A cysteine in an exposed loop is where the sulfurtransferase TusA carries its sulfur. The antibody Fv followed here covered that loop and the neighboring helices. All structures and outcomes were computed, and none was checked by experiment.

TusA: MSENIHTLDARGLNCPLPILKTKKAIAALAAGDILEVTSTDPGSVKDLDSFCSQTGHEMVSSEQLENGFFFRIRKV

Starting antibody: VH: QVQLVQSGAEVKKPGASVKVSCKASGYTFTSYLMHWVRQAPGQGLEWMGYIETDDGDTKYNEKFRGKATMTSDTSASTAYMELSSLRSDDTAVYYCARNSDSWSGLAYWGQGTTVTVSS VL: DIVMTQSPSTLSASVGDRVTITCKASQDVRKLLAWYQQKPGKAPKLLISDASTLQSGVPSRFSGSGSGTEFTLTISSLQPDDFATYFCQQGLWLVATFGQGTKLEIK

Backbone model:
Amino acid sequence: MSENIHTLDARGLNCPLPILKTKKAIAALAAGDILEVTSTDPGSVKDLDSFCSQTGHEMVSSEQLENGFFFRIRKV
Amino acid sequence: QVQLVQSGAEVKKPGASVKVSCKASGYTFTSYLMHWVRQAPGQGLEWMGYIETDDGDTKYNEKFRGKATMTSDTSASTAYMELSSLRSDDTAVYYCARNSDSWSGLAYWGQGTTVTVSS
Amino acid sequence: DIVMTQSPSTLSASVGDRVTITCKASQDVRKLLAWYQQKPGKAPKLLISDASTLQSGVPSRFSGSGSGTEFTLTISSLQPDDFATYFCQQGLWLVATFGQGTKLEIK
């Protein structure tokens, strides 16, 4: 079974919306799939890390970009 | 700076409907949720649901599913809540409220809209 | 559904007293609990978010503590302005559930 990559654009959304959108998007994925999230709220870095810790999903990467933040989260 | 201004009080007969508005200012309307909370006379606070103002998606307290309909107009920075098939026990103050920048709490509240349903 | 239960329902106290209001959740809500003050005819005012984070402009005599299923709001030295009804609210996954309220009366 191949890993599928899905994207979520959460730019312009403030806490708690990036987390809410991420929760909804990842619920629709199969185990092993990757959700790529883009955001602009600096609070999303800590919040998505906590989300992964609390749900058991894997934070594959967390990067600061020039104009925002980028995350890769694997559904476990 | 953040302000939520609600429409004025309404007096309705049973069976009618009412639409309450909540105009937001001082922040980016689509960057936050809008919650609706009611308070019947002499009673506590009761959460009705929220609307995601960026895409119009909603979550309702099941008690109010089918009674309340939440919408928004992003061009006007305004949220709406419509109550249908009004009964006397729908008499209450209805608040809109915006979430805080933290994980919990409704930091900004409208002034409330009193809806009175009487025969 | 998560049920939030406050105690006591009514509390009478004198100016200068230390008062404590308790909120119990039927399930673990972590630290996702808020406290509100409401005066007659007014919208609720957020006092505390995330169990213990005092909101800007709220007097330091207010404090919150707890996690999981049991939370407290404490007023260290009651002032006349603190006569009001107090609500707790859990916010797990942005669902807001309020306690039934505690009416604080000044003796």
């Amino acid at each position: 079974m191949s890993e599928n990559i899905h994207t979520l654009d959460a730019r312009g959304l403030n806490c708690p919306l990036p987390i809410l959108k991420t929760k909804k998007a990842i619920a629709a994925l199969a185990a092993g799939d990757i959700l790529e999230v883009t955001s602009t709220d600096p609070g999303s870095v800590k919040d998505l890390d906590s989300f992964c810790s609390q749900t058991g999903h894997e934070m594959v990467s967390s990067e600061q970009l020039e104009n925002g933040f980028f995350f890769r989260i694997r559904k476990v | 700076q953040v302000q939520l201004v609600q429409s004025g009080a309404e007096v309705k007969k049973p069976g009618a409907s009412v639409k309450v508005s909540c105009k937001a200012s001082g922040y980016t309307f689509t960057s936050y949720l809008m919650h609706w909370v009611r308070q019947a006379p002499g009673q506590g606070l009761e959460w009705m649901g929220y609307i995601e103002t960026d895409d119009g998606d909603t979550k309702y307290n099941e008690k109010f599913r089918g009674k309340a309909t939440m919408t928004s107009d992003t061009s006007a920075s305004t949220a709406y809540m419509e109550l249908s098939s009004l009964r006397s026990d729908d008499t209450a103050v209805y608040y809109c409220a915006r979430n805080s920048d933290s994980w919990s709490g409704l930091a900004y509240w409208g002034q409330g809209t009193t809806v009175t349903v009487s025969s | 559904d998560i049920v939030m239960t406050q105690s006591p329902s009514t509390l009478s106290a004198s100016v200068g007293d230390r008062v404590t209001i308790t909120c119990k959740a039927s399930q673990d809500v972590r630290k996702l609990l808020a406290w509100y003050q409401q005066k007659p005819g007014k919208a609720p005012k957020l006092l505390i978010s995330d169990a213990s984070t005092l909101q800007s402009g709220v007097p330091s005599r207010f404090s919150g503590s707890g996690s999981g299923t049991e939370f407290t709001l404490t007023i260290s030295s009651l002032q006349p302005d603190d006569f009001a009804t107090y609500f707790c609210q859990q916010g797990l996954w942005l669902v807001a559930t309020f306690g039934q309220g505690t009416k604080l009366e000044i003796k």

Numbering runs sequentially along each chain. Initially, the heavy chain met TusA's Cys15 loop and set acidic residues against its Lys21 and Lys24, while light-chain Trp93 rested on its Lys23 and Phe51. This design served as the first lead.

The first candidate carried heavy-chain Thr30Gln/Ser31Pro. Thr30 had grazed TusA's Leu13 and Leu17, while Ser31 hydrogen-bonded to the target backbone at Gly12 and Asn14. Against TusA, this form was predicted to perform far worse than the current lead. No reliable pose emerged, possibly because proline lacks serine's hydroxyl and backbone NH.

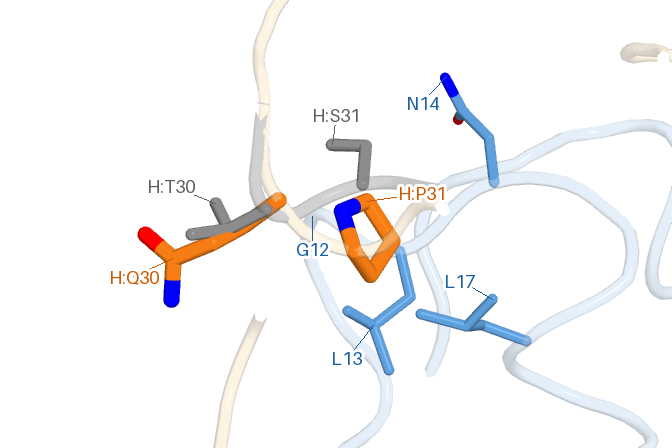
Heavy-chain Thr30Gln/Ser31Pro laid onto the lead's pose, with old side chains gray, new ones orange, and TusA's Gly12, Leu13, Asn14 and Leu17 blue. Here and below, any dashes link polar atoms that lie close in one sampled model; the text goes by what most predictions agree on, which may be fewer bonds.

Heavy-chain Tyr32Gln/Leu33Ile/Ser100His changed residues that respectively hydrogen-bonded to TusA's Asn14, leaned on Leu17, and brushed Cys15 and Pro16. Predicted affinity held roughly steady, and the lead stayed. Gln32 bonded to the target's Cys15 backbone and Ile33 also reached Pro16 and Leu20, but the Gly12 bond disappeared, so gains and losses may have canceled.

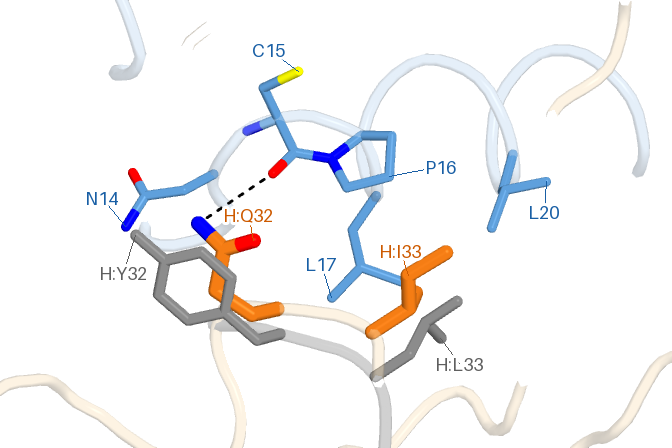
Heavy-chain Tyr32Gln/Leu33Ile beside TusA's Asn14, Cys15, Pro16, Leu17 and Leu20.

Heavy-chain Asp57Pro/Asp101Ile replaced two acids, one paired with TusA's Lys24, the other skimming Cys15. Engineered into the current lead, they greatly loosened modelled binding. The antibody's placement became uncertain, perhaps reflecting a lost salt bridge or a loop strained by proline.

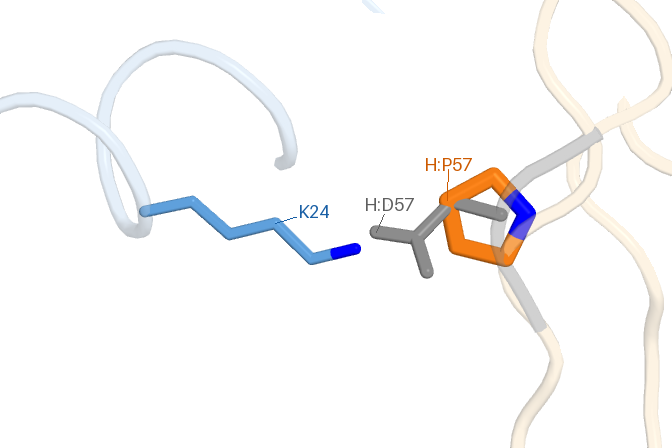
Heavy-chain Asp57Pro beside TusA's Lys24.

Next came heavy-chain Ser31Thr/Tyr50Phe/Asp54Ile. Ser31 had held TusA's loop backbone, Tyr50 touched its Leu20, and Asp54 met its Leu13 and paired with Lys21. This variant was expected to bind much less strongly. No dependable pose explained why, though removing Lys21's acidic partner was a plausible cost.

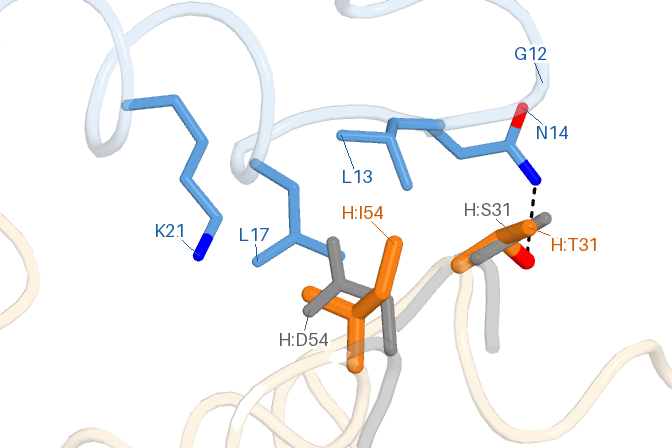
Heavy-chain Ser31Thr/Asp54Ile near TusA's Gly12, Leu13, Asn14 and Lys21.

Heavy-chain Glu52Gln/Ser102Trp neutralized an acid that lay against TusA's Leu20 and bridged Lys21 and Lys24, and enlarged a serine that grazed Cys15. With both substitutions, the complex was predicted to be far less stable. Its geometry was unresolved, and either lost charge or added bulk could have been responsible.

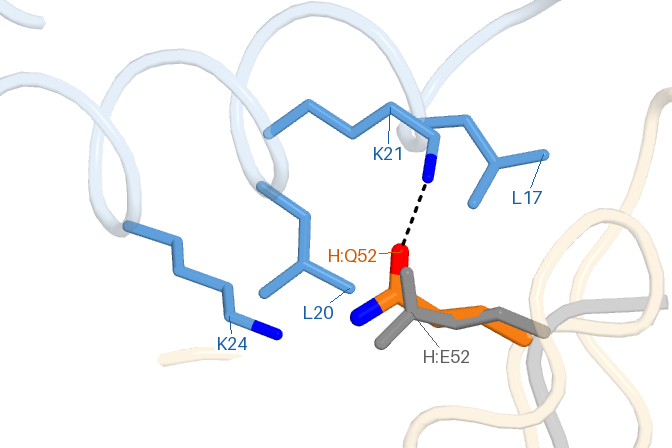
Heavy-chain Glu52Gln near TusA's Leu20, Lys21 and Lys24.

Light-chain Arg30Gln/Leu94Gly altered an arginine hydrogen-bonded to TusA's Gln54 and a leucine nestled against Pro16 and Leu20. This form performed better in the predictions and became the current lead. Both new residues made only faint contact, while heavy-chain Leu33 now reached the target's Pro16 and Leu20. Removing bulk may have let the heavy chain settle there.

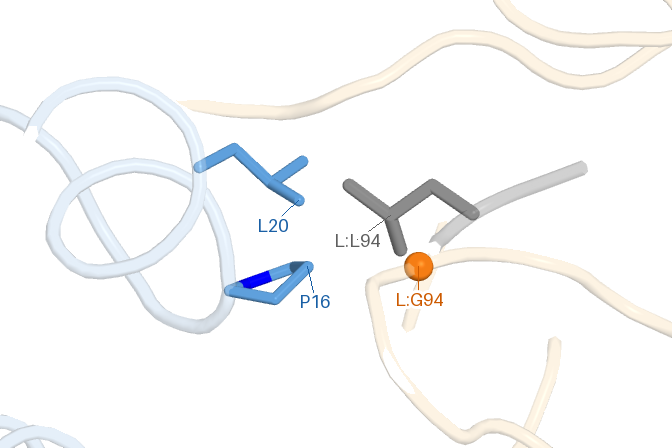
Light-chain Leu94Gly beside TusA's Pro16 and Leu20.

Heavy-chain Tyr50Phe/Asp54Ser arrived with light-chain Leu92Phe. Tyr50 had contacted TusA's Leu20, Asp54 its Leu13 and Lys21, and Leu92 nothing consistently. Computed affinity declined sharply. No trustworthy pose remained, but another poor result combining Tyr50Phe with the loss of Asp54 cast suspicion on those changes, particularly the missing charge.

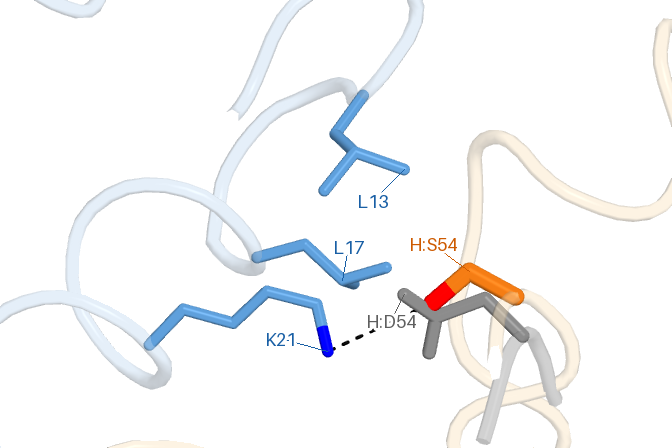
Heavy-chain Asp54Ser near TusA's Leu13, Leu17 and Lys21.

Heavy-chain Leu33Ala/Trp103Arg replaced the leucine covering TusA's Pro16, Leu17 and Leu20, and a tryptophan that touched and hydrogen-bonded to Asp47. Together they greatly tightened predicted binding and were carried forward. Arg103 formed a salt bridge with the target's Asp47 and lay along Gly43 and Lys46. That pairing probably outweighed Ala33's reduced contact and the loss of heavy-chain Asn99's bond to TusA's Cys15 backbone.

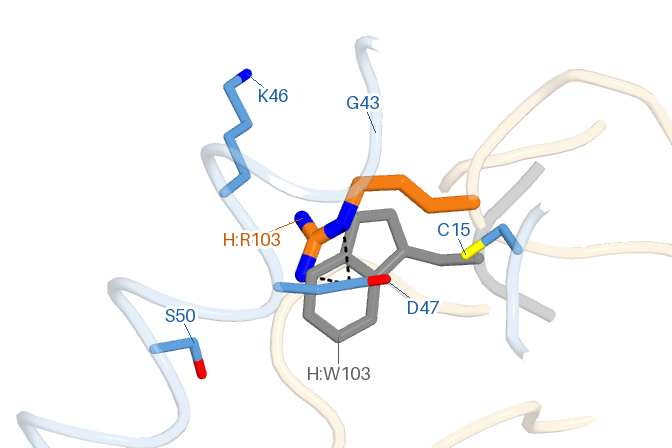
Heavy-chain Trp103Arg near TusA's Gly43, Lys46 and Asp47.

Light-chain Gln30Arg/Ala96Leu changed a glutamine by now hydrogen-bonded to TusA's Ser50 and an alanine without lasting target contact. The variant was expected to bind far less strongly. It could not be placed reliably, leaving the cause unclear.

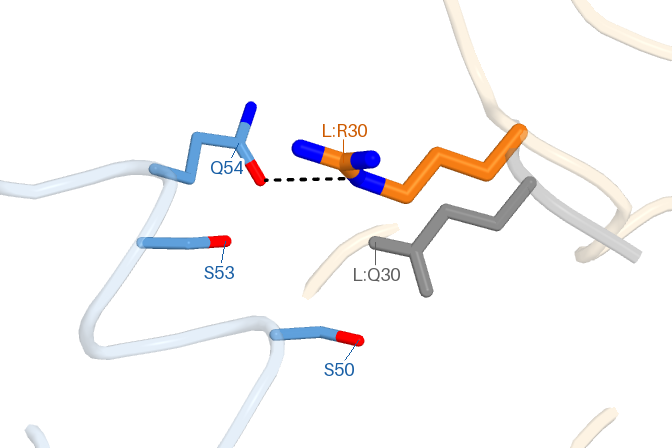
Light-chain Gln30Arg near TusA's Ser50, Ser53 and Gln54.

In heavy-chain Thr30Ser/Tyr32Glu, the outgoing threonine had brushed TusA's Leu13 and Leu17, and the tyrosine had rested on Asn14. With these substitutions, the modelled complex was less stable. Glu32 kept the Asn14 contact and added a hydrogen bond, but heavy-chain Ser31 lost its bond to the target's Gly12, suggesting a poorer fit along the loop.

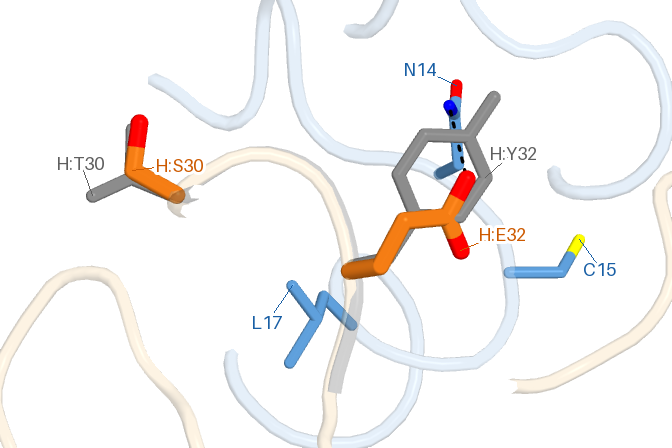
Heavy-chain Thr30Ser/Tyr32Glu beside TusA's Asn14, Cys15 and Leu17.

Another candidate joined heavy-chain Ala33Leu/Asp101Glu to light-chain Gln30Arg. Ala33 had skimmed TusA's Leu17 and Asp101 its Asn14 and Asp41, while Gln30 bonded to its Ser50. This form was predicted to perform worse than the current lead. Leu33 regained its hydrophobic contacts and Arg30 kept the Ser50 bond. However, heavy-chain Arg103 left the target's Gly43, and light-chain Trp93 traded Gln54 for Lys23, hinting at an unfavorable shift.

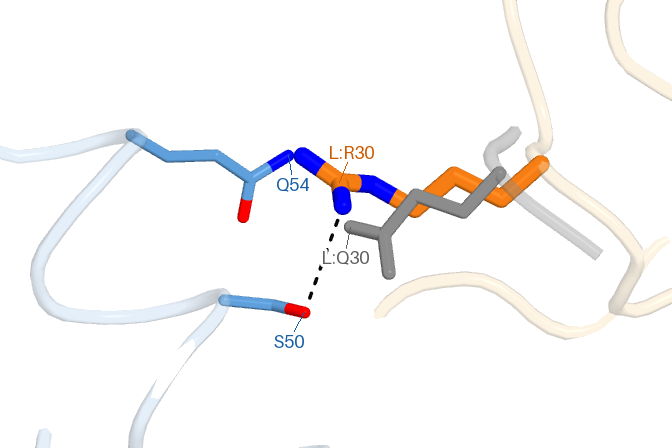
Light-chain Gln30Arg beside TusA's Ser50 and Gln54.

Heavy-chain Ala33Leu/Tyr50Arg came with light-chain Lys31Asp. Ala33 had grazed TusA's Leu17, Tyr50 leaned on its Leu20, and Lys31 had no regular partner. Predicted affinity improved, making this the current lead. Leu33 covered the target's Pro16, Leu17 and Leu20, Arg50 only brushed Leu20, and Asp31 paired with Lys46. Heavy-chain Asp55 also reached TusA's Lys24. The new salt bridges plausibly helped, despite heavy-chain Arg103 sitting near the like-charged Lys46.

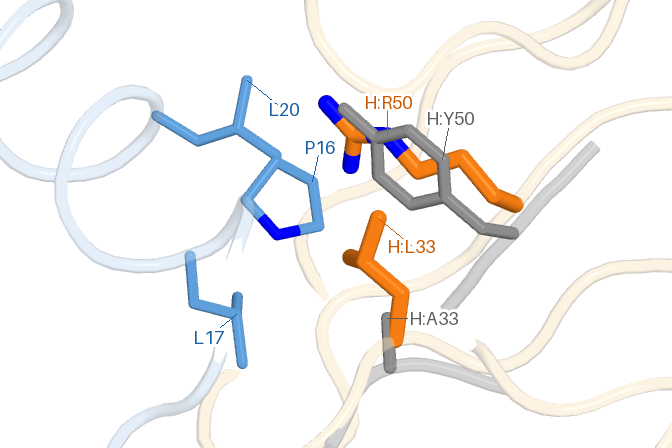
Heavy-chain Ala33Leu/Tyr50Arg beside TusA's Pro16, Leu17 and Leu20.

Heavy-chain Glu52Tyr was combined with light-chain Gly94Val. The glutamate had touched TusA's Leu17 and bridged Lys21 and Lys24, while the glycine scarcely met Pro16. Built into the current lead, the pair greatly loosened computed binding. Tyr52 lay against the target's Leu17, Leu20 and Lys21, and Val94 against Pro16 and Leu20. That packing apparently could not repay the lost salt bridges and the heavy chain's lost contacts with TusA's Gly12 and Asn14.

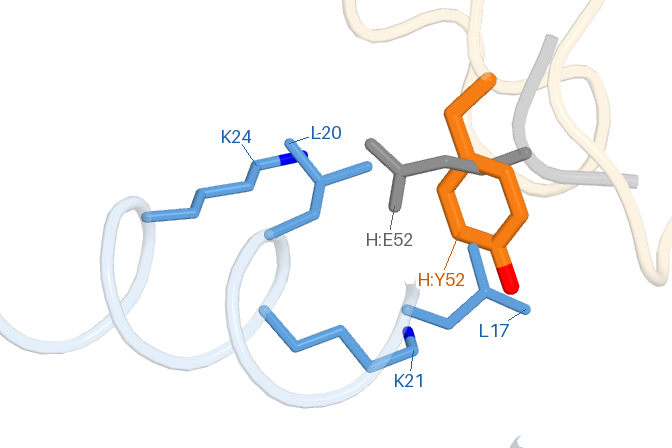
Heavy-chain Glu52Tyr near TusA's Leu17, Leu20, Lys21 and Lys24.

Heavy-chain Thr30Met accompanied light-chain Trp93Ser. The threonine had skimmed TusA's Leu13 and Leu17, and the tryptophan spanned Ile19, Lys23, Phe51 and Gln54. The variant was expected to bind less strongly. Met30 stayed peripheral, and Ser93 hydrogen-bonded to the target's Lys23, probably a poor exchange for a broad aromatic surface.

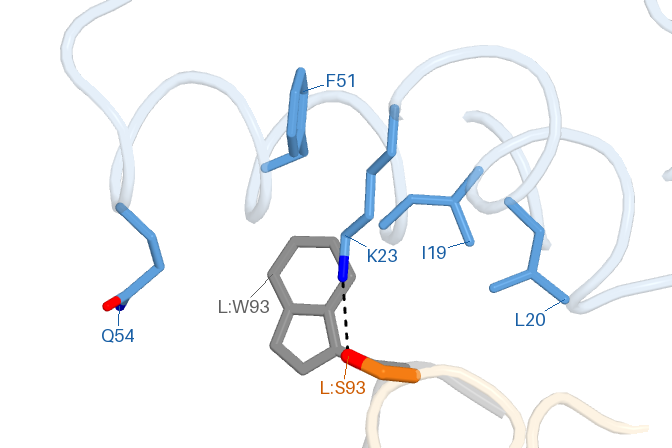
Light-chain Trp93Ser near TusA's Ile19, Lys23, Phe51 and Gln54.

Heavy-chain Asp54Glu and light-chain Gly94Gln lengthened an acid paired with TusA's Lys21 and replaced the glycine grazing Pro16. With both, the complex was predicted to be far less stable. Glu54 lost the salt bridge despite keeping its charge. Gln94 pressed against the target's Pro16 and Leu20, while light-chain Trp93 lost Phe51. Altered reach and crowding may both have mattered.

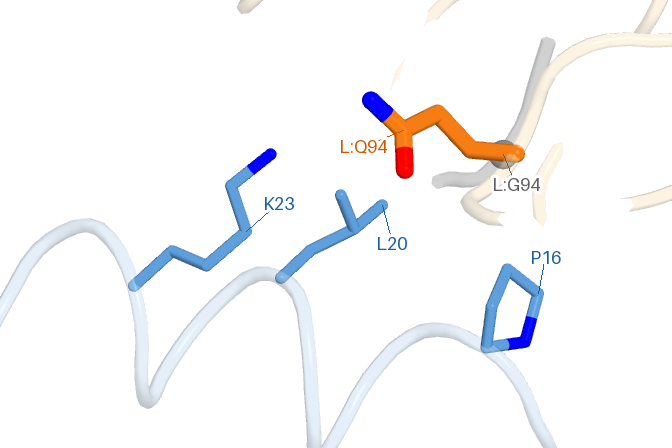
Light-chain Gly94Gln beside TusA's Pro16, Leu20 and Lys23.

The best design overall carried heavy-chain Tyr50Arg/Trp103Arg and light-chain Arg30Gln/Lys31Asp/Leu94Gly. It ranked far above the start, with a confidently predicted interface.

Final antibody: VH: QVQLVQSGAEVKKPGASVKVSCKASGYTFTSYLMHWVRQAPGQGLEWMGRIETDDGDTKYNEKFRGKATMTSDTSASTAYMELSSLRSDDTAVYYCARNSDSRSGLAYWGQGTTVTVSS VL: DIVMTQSPSTLSASVGDRVTITCKASQDVQDLLAWYQQKPGKAPKLLISDASTLQSGVPSRFSGSGSGTEFTLTISSLQPDDFATYFCQQGLWGVATFGQGTKLEIK

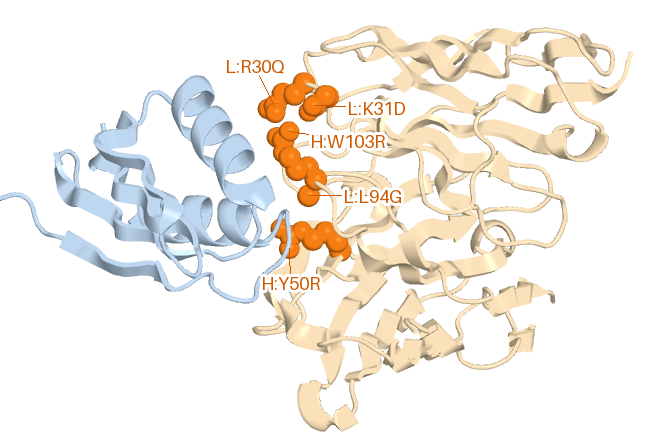
The final complex, with TusA pale blue, the antibody pale orange, and side chains differing from the start as orange spheres.

Because substitutions always came in groups, individual preferences remain inferences. The predictions favor matching TusA's charges: heavy-chain Glu52, Asp54, Asp55 and Asp57 facing its Lys21 and Lys24, heavy-chain Arg103 facing its Asp47, and light-chain Asp31 facing its Lys46. They also favor small, polar heavy-chain Ser31 along the target's loop backbone, aromatic heavy-chain Tyr32 against its Asn14, and neutral light-chain Gln30 by its Ser50.

For packing, they favor light-chain Trp93 across TusA's Ile19, Lys23, Phe51 and Gln54, an aliphatic residue at heavy-chain position 33 over its Leu17, and glycine at light-chain position 94. They argue against refilling that glycine's space, shrinking the tryptophan, disturbing the loop's backbone bonds, and removing or lengthening the acids that face the lysines.